Reshaping a minibinder against a conjugal transfer protein

The binder covers a patch of beta strands and adjoining loops on a conjugal transfer protein from Lactobacillaceae. This surface mixes nonpolar side chains with polar ones and with backbone groups that can form hydrogen bonds.

The target sequence, which may be one domain of the protein: MGESYVRGIGGSPNPNRQEDDYYATPPRAIDDLLSKISLNKNIWECACGGGALSDKLIELGYNVVATDIKDRGAKKFDRVFNFLEDKTRPVNCDIVTNPPYKSATEFVTKALNTVTVGNKVCYFLKIQFLEGARRYEELYKHNELKHVFVYSKRISTAKNGEFDKYKTTAMCHAWFVWEKGYKGKPTIDWIY

The starting design, a minibinder of 64 residues: MSERVLASMDTIVPESELPDALQEAIAFAVPLFGDPDKGTSLRVRIRRLPDGKVRIRISEVKEE

Folding the sequences together gives this model.
């Protein structure tokens, strides 16, 4: 399942939630990321969902390949693509997405084995992704995490991309930024 | 005989940047689109725009 958003609303399951519902990251999240770092002109959004991030990046002039396991209505959707199962080859691009949380570790590992040295993997994730013994062994032990940009105010996600109708999540989010080949300690900064 | 576009990418640069931008676009596209096992090919189109820029479009295509 290659969804690029957080399932569920605010930590309280909605009993009427349909299986195909998705929760999109608001497009401002790209502006927030760019206030902190620069991105490669060439970007792969590998779990693009309805295009909240990929369409915004295209509007800003980035060359974006947008894929997902299912076409969910992104304005530019390039193909159905199972990011985790396809053959890994080096690609000179940044990867930017909101991956499905349950496979986010695998999305990080695959992306770091895909991008060439110096390129970034930027995932919009719940802050709790920082912890966990399995994640330590698989991700953080290797020291490629470079930045965590924590939202000081919780950023709203939207059911099926309807940001003006639905708001609020109970969870804190952050941009996690890995850089292929980075050997230093990660830094933390805040988005307000 | 026609070609079906399976995927594409598109970038616009000033004309003076075309050689470097084309090289970078190809390096991005070939690993993502250029799989010989899929029986597809890459099509590169470069078009001058009125404002002194050029559009580079790379498409993965399959003949039908």
């Amino acid at each position: 399942m290659g969804e690029s958003y957080v399932r569920g609303i605010g930590g309280s399951p909605n009993p009427n939630r349909q299986e195909d519902d998705y929760y999109a990251t608001p497009p401002r999240a790209i502006d927030d990321l760019l206030s902190k770092i620069s991105l490669n002109k060439n970007i792969w959004e590998c779990a693009c969902g309805g295009g909240a991030l990929s369409d915004k990046l295209i509007e800003l002039g980035y060359n974006v390949v947008a894929t997902d396991i299912k076409d969910r209505g992104a304005k530019k959707f390039d193909r159905v693509f199972n990011f985790l199962e396809d053959k890994t080859r080096p690609v000179n691009c940044d990867i930017v997405t909101n991956p499905p949380y349950k496979s986010a570790t695998e999305f990080v590992t695959k992306a770091l084995n895909t991008v060439t040295v110096g390129n970034k993997v930027c995932y919009f994730l719940k802050i709790q992704f920082l912890e966990g013994a399995r994640r330590y062994e698989e991700l953080y032990k290797h020291n490629e995490l470079k930045h965590v940009f924590v939202y000081s105010k919780r950023i709203s996600t939207a059911k099926n991309g309807e940001f003006d109708k639905y708001k609020t999540t109970a969870m804190c989010h952050a941009w996690f930024v890995w850089e292929k080949g980075y050997k230093g300690k990660p830094t933390i900064d805040w988005i307000y | 005989m026609s070609e079906r576009v399976l995927a594409s990418m598109d970038t616009i640069v000033p004309e003076s940047e075309l050689p470097d931008a084309l090289q970078e676009a190809i390096a991005f596209a070939v690993p993502l689109f250029g799989d010989p096992d899929k029986g597809t090919s890459l099509r590169v189109r470069i078009r001058r725009l009125p404002d002194g820029k050029v559009r580079i479009r790379i498409s993965e295509v399959k003949e039908e």

The binder meets this surface mainly through its first strand and its helix. Each trial makes one substitution in the parent, the best design so far, and is judged against it. All structures and effects described here are predictions from a model, and none has been checked by experiment.

The first trial puts tyrosine in place of Phe28, a binder helix residue that rests against the target's Asn42, Ile43, Val65, Val91 and Cys93. Predicted binding is far weaker, and no reliable binding arrangement emerges. Tyrosine adds only a hydroxyl, so this parent may hold the ring where that group lacks room or a partner.

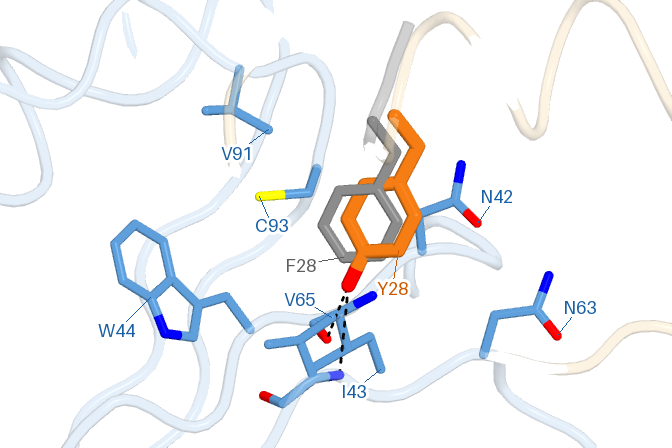
Tyrosine (orange) in place of the binder's Phe28 (gray), with target residues in blue, including Asn42, Ile43, Val65 and Cys93. The close-ups each come from a single predicted structure, whose polar contacts are dashed; the discussion ignores those that don't recur across predictions.

On the first strand, glutamate goes in place of Ser8, whose backbone hydrogen-bonds to the target's Lys76 and Asp78. The variant is inferior by the score. Only the bond to Lys76 survives, and the binder's Met9 and Asp10 lose their contacts with the target's Val65 and Asn63. A longer, acidic side chain near Asp78 may push the strand out of position.

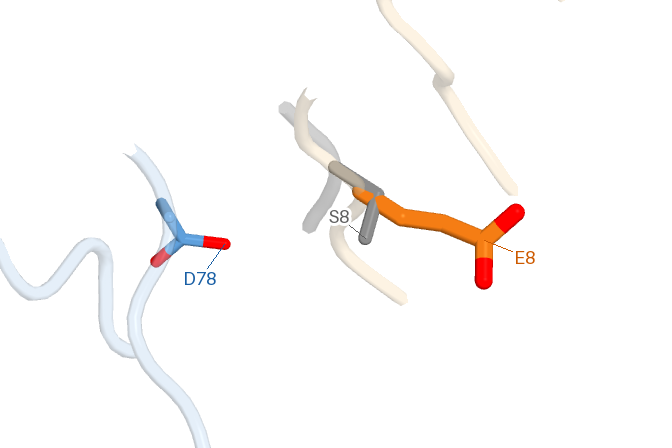
Glutamate in place of Ser8, beside the target's Asp78.

Next comes threonine in place of Met9, which lies against the target's Val65. Predicted binding is about the same, and the parent is kept. Threonine only grazes the target's Asn63 and Val65, while the binder's Thr11 trades packing against Asn63 for a hydrogen bond to it. The losses and the gain may cancel.

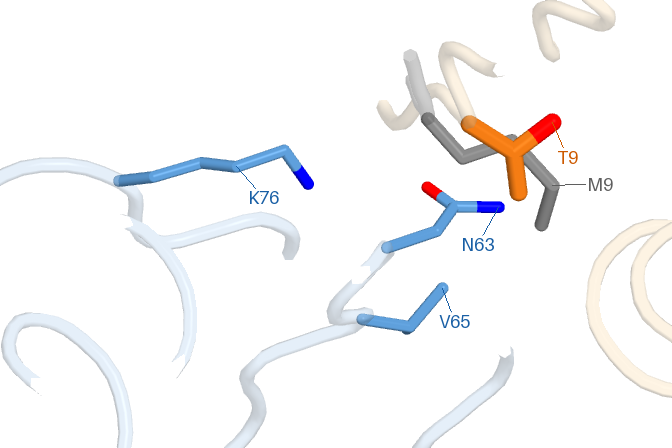
Threonine in place of Met9, with the target's Asn63, Val65 and Lys76.

Further along the strand, glutamate is tried in place of Val13, which just brushes the target's Lys41. By the score it is far inferior, and the binder cannot be placed with confidence. So slight an original contact does not explain the loss, though valine suits a strand better than glutamate does and may support the binder's fold.

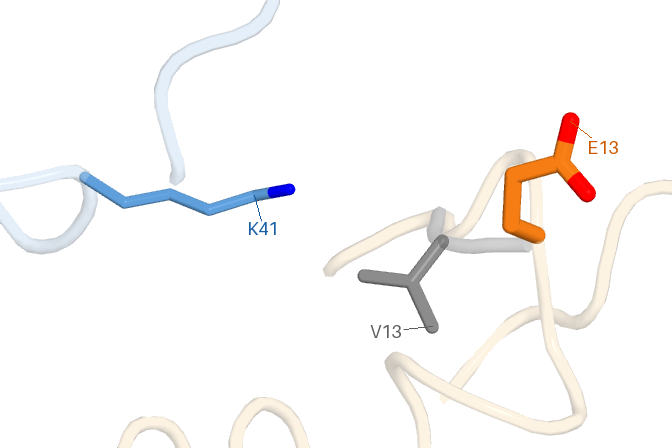
Glutamate in place of Val13, overlaid on the parent's pose near the target's Lys41.

In the helix, tyrosine takes the place of Glu24, which makes only glancing contact with the target's Asn42. Predicted binding is weaker, with no dependable pose to inspect. The bulky ring may fit poorly at this polar edge, or the negative charge may be missed.

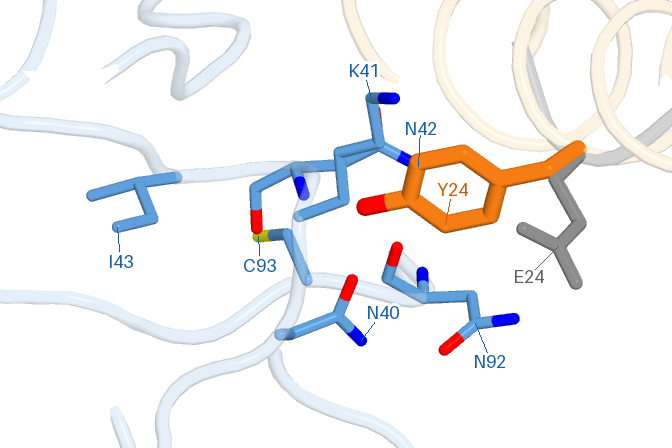
Tyrosine in place of Glu24, overlaid on the parent's pose with the target's Lys41, Asn42 and Asn92.

The next trial sets aspartate in place of Leu32. This helix residue nestles against the target's Trp44, Val65 and Val91, and its backbone hydrogen-bonds to the target's Arg79. The result is far inferior by the score, and the model finds no convincing complex. The likely reason is that aspartate removes nonpolar packing and must shed water to enter a greasy site.

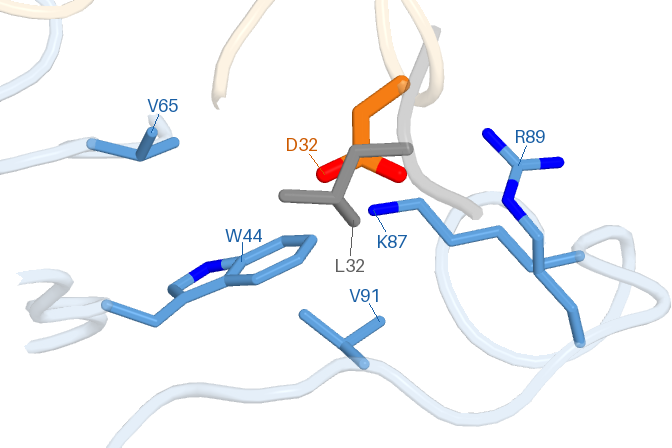
Aspartate in place of Leu32, among the target's Trp44, Val65 and Val91.

Valine is then tested in place of Ser8, the strand residue bonded through its backbone to the target's Lys76 and Asp78. Binding is predicted to be weaker. Valine merely skims both residues, and the binder's Met9 leaves the target's Val65, although the binder's Pro31 gains contact with the target's Arg89. Since a neutral replacement also fares poorly here, serine's small size may be what matters.

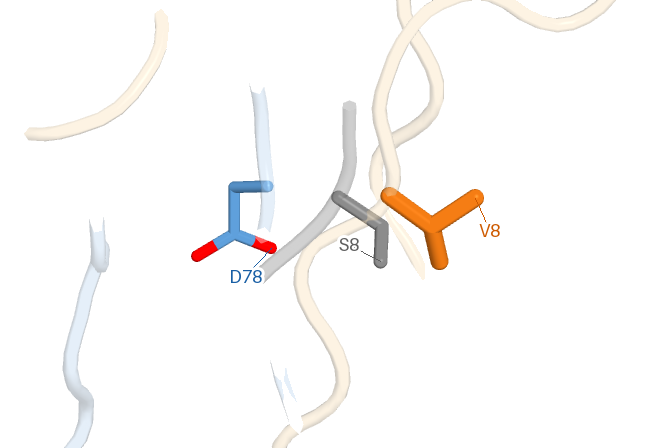
Valine in place of Ser8, beside the target's Asp78.

Leucine in place of Phe28 changes the side chain that spans the target's Asn42, Ile43, Val65, Val91 and Cys93. Predicted binding becomes far weaker, and the pose is uncertain. Leucine is still hydrophobic, but it probably cannot cover this patch as a broad, flat ring does.

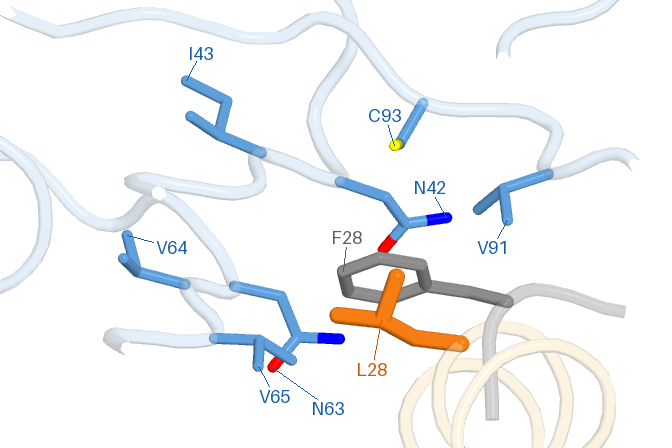
Leucine in place of Phe28, with the target's Asn42, Ile43, Val65, Val91 and Cys93.

One helical turn away, valine goes in place of Pro31, which leans on the target's Val91. This variant is far inferior by the score and yields no trustworthy pose. Valine branches close to the backbone and may sit awkwardly in the helix, however well it seems to match a nonpolar neighbour.

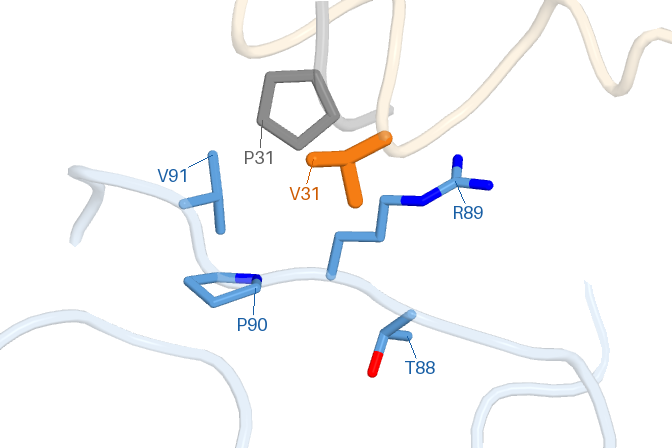
Valine in place of Pro31, facing the target's Arg89, Pro90 and Val91.

With the starting design still the parent, glutamate is tried in place of Pro31, again opposite the target's Val91. Predicted binding is far stronger, and this variant becomes the parent. Glu31 keeps the contact with Val91 and adds a hydrogen bond to the backbone of the target's Asn92. Glutamate seems to suit this loop because its carbon stem can pack while its tip accepts a hydrogen bond.

The binder also shifts. Its Met9 now meets the target's Val64, and its Asp10 lies against the target's Ile58 and pairs backbone to backbone with Val64. In exchange, the binder's Ser8 loses its bond to the target's Lys76, and Asp10 and Thr11 give up contacts with the target's Asn63. Part of the gain may come from this new seating.

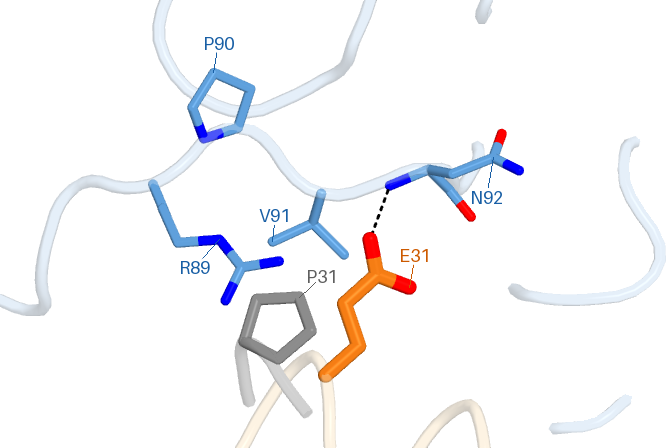
Glutamate in place of Pro31, with the target's Arg89, Pro90, Val91 and Asn92.

In the new parent, tyrosine goes in place of Glu31, which touches the target's Val91 and bonds to the backbone of Asn92. The score marks it as far inferior, and no clear pose is found. A rigid ring probably cannot reproduce glutamate's hydrogen bond, and neither it nor valine suggests that nonpolar bulk is enough here.

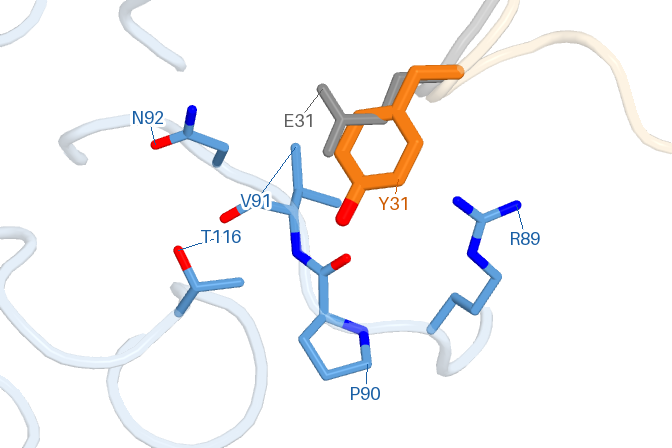
Tyrosine in place of Glu31, overlaid on the parent's pose with the target's Pro90, Val91 and Asn92.

Back on the strand, valine is put in place of Ile12, which packs against Ile58 and Glu59 in a target helix and shares a backbone hydrogen bond with Ile58. Predicted binding is far weaker, and the binder's placement becomes unreliable. Valine is just one carbon smaller, so reach may be critical at this position.

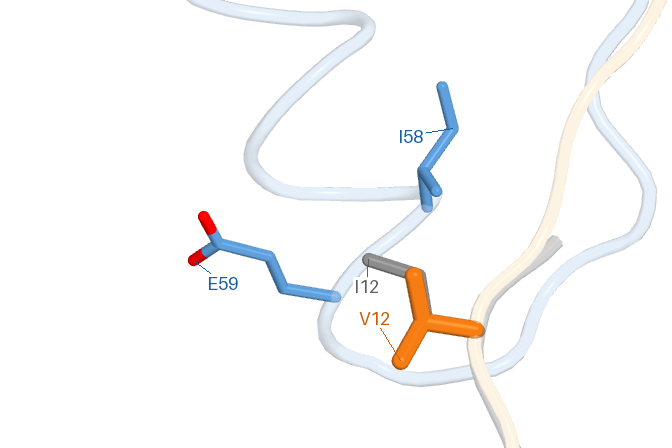
Valine in place of Ile12, overlaid on the parent's pose with the target's Ile58 and Glu59.

Methionine in place of Ile12 alters the same contact with the target's Ile58 and Glu59. The variant is about level by the score, so isoleucine stays. Methionine preserves both the packing and the backbone bond, which suggests that sufficient size matters more than branching.

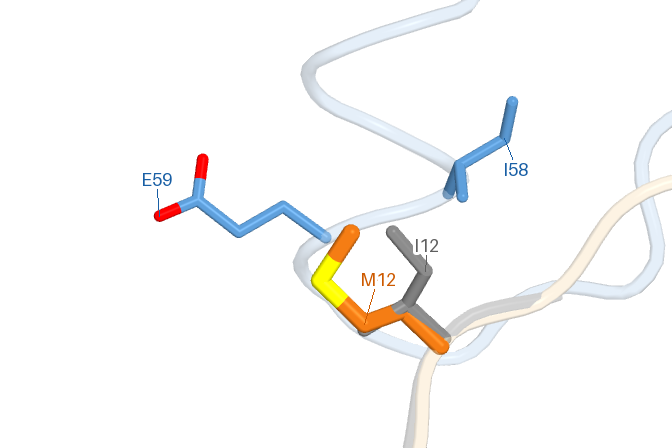
Methionine in place of Ile12, against the target's Ile58 and Glu59.

Near the start of the strand, leucine goes in place of Arg4, which has no lasting contact with the target. Binding is predicted to be far weaker. Leucine makes only a faint contact with the target's Arg79, which does not account for the result. Arginine may instead contribute to the binder's own structure.

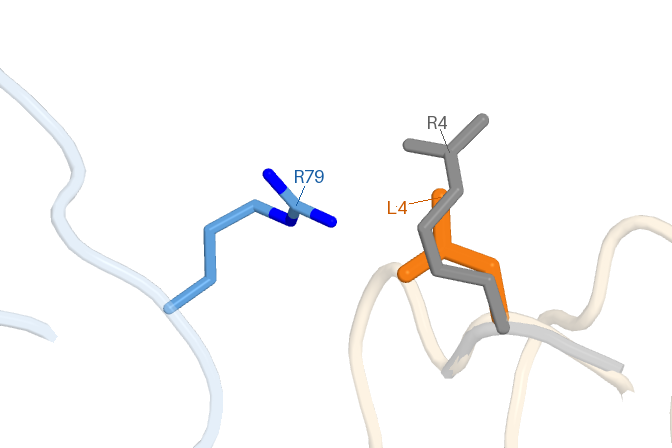
Leucine in place of Arg4 near the target's Arg79, with the parent overlaid on the variant's pose.

Tyrosine in place of Phe28 is now tried in the parent carrying Glu31, where the ring contacts the target's Asn42, Ile43, Asn63, Val65 and Cys93. Predicted binding is stronger, and the substitution is carried forward. Tyr28 keeps all of those contacts and adds a hydrogen bond to the backbone of Ile43. The same substitution is far inferior by the score in the starting design, so the shift that comes with Glu31 probably brings the hydroxyl within reach of a partner. A substitution's value can depend on the parent that receives it.

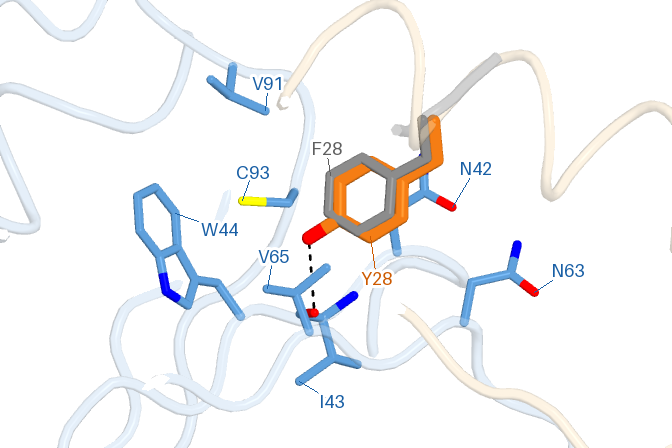
Tyrosine in place of Phe28, with the target's Asn42, Ile43, Asn63, Val65 and Cys93.

The best design overall combines glutamate in place of Pro31 with tyrosine in place of Phe28. It is far superior to the start by the score, and its interface is predicted with confidence.

Its sequence: MSERVLASMDTIVPESELPDALQEAIAYAVELFGDPDKGTSLRVRIRRLPDGKVRIRISEVKEE

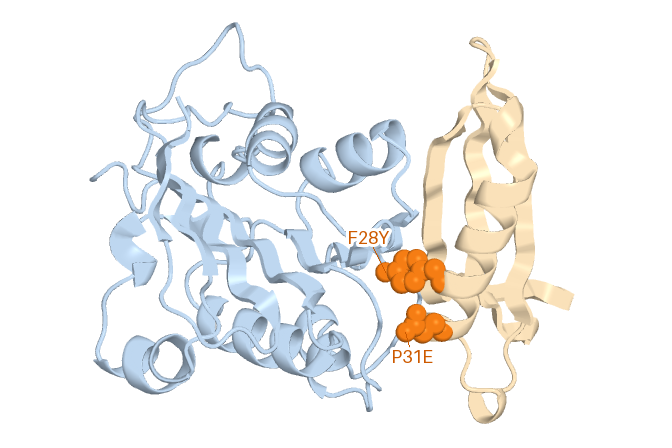
The whole final complex, with the target in pale blue, the binder in pale orange and the substituted Tyr28 and Glu31 as orange spheres.

Against this target, the predictions favor a binder helix that joins nonpolar packing to hydrogen bonds with the target's backbone. Binder position 28 calls for an aromatic ring, preferably tyrosine bonded to the target's Ile43 once Glu31 is present. Position 31 does best with glutamate reaching the target's Asn92. Position 32 suits a hydrophobic side chain such as leucine against the target's Trp44, Val65 and Val91, with the binder's Phe33 also covering Val65. Glu24 is worth keeping, and in the final model it forms a salt bridge with the target's Lys41.

Along the binder's strand, the favored arrangement has Asp10, Thr11 and Ile12 hydrogen-bonded to the target's backbone, with isoleucine or methionine at position 12 to reach the target's Ile58 and Glu59. Position 9 tolerates threonine, at least in the starting design. The predictions argue against shrinking the side chains at positions 12 and 28, putting aspartate at 32, using valine or tyrosine at 31, or enlarging Ser8. They also favor retaining Arg4 and Val13, even though these residues have little contact with the target.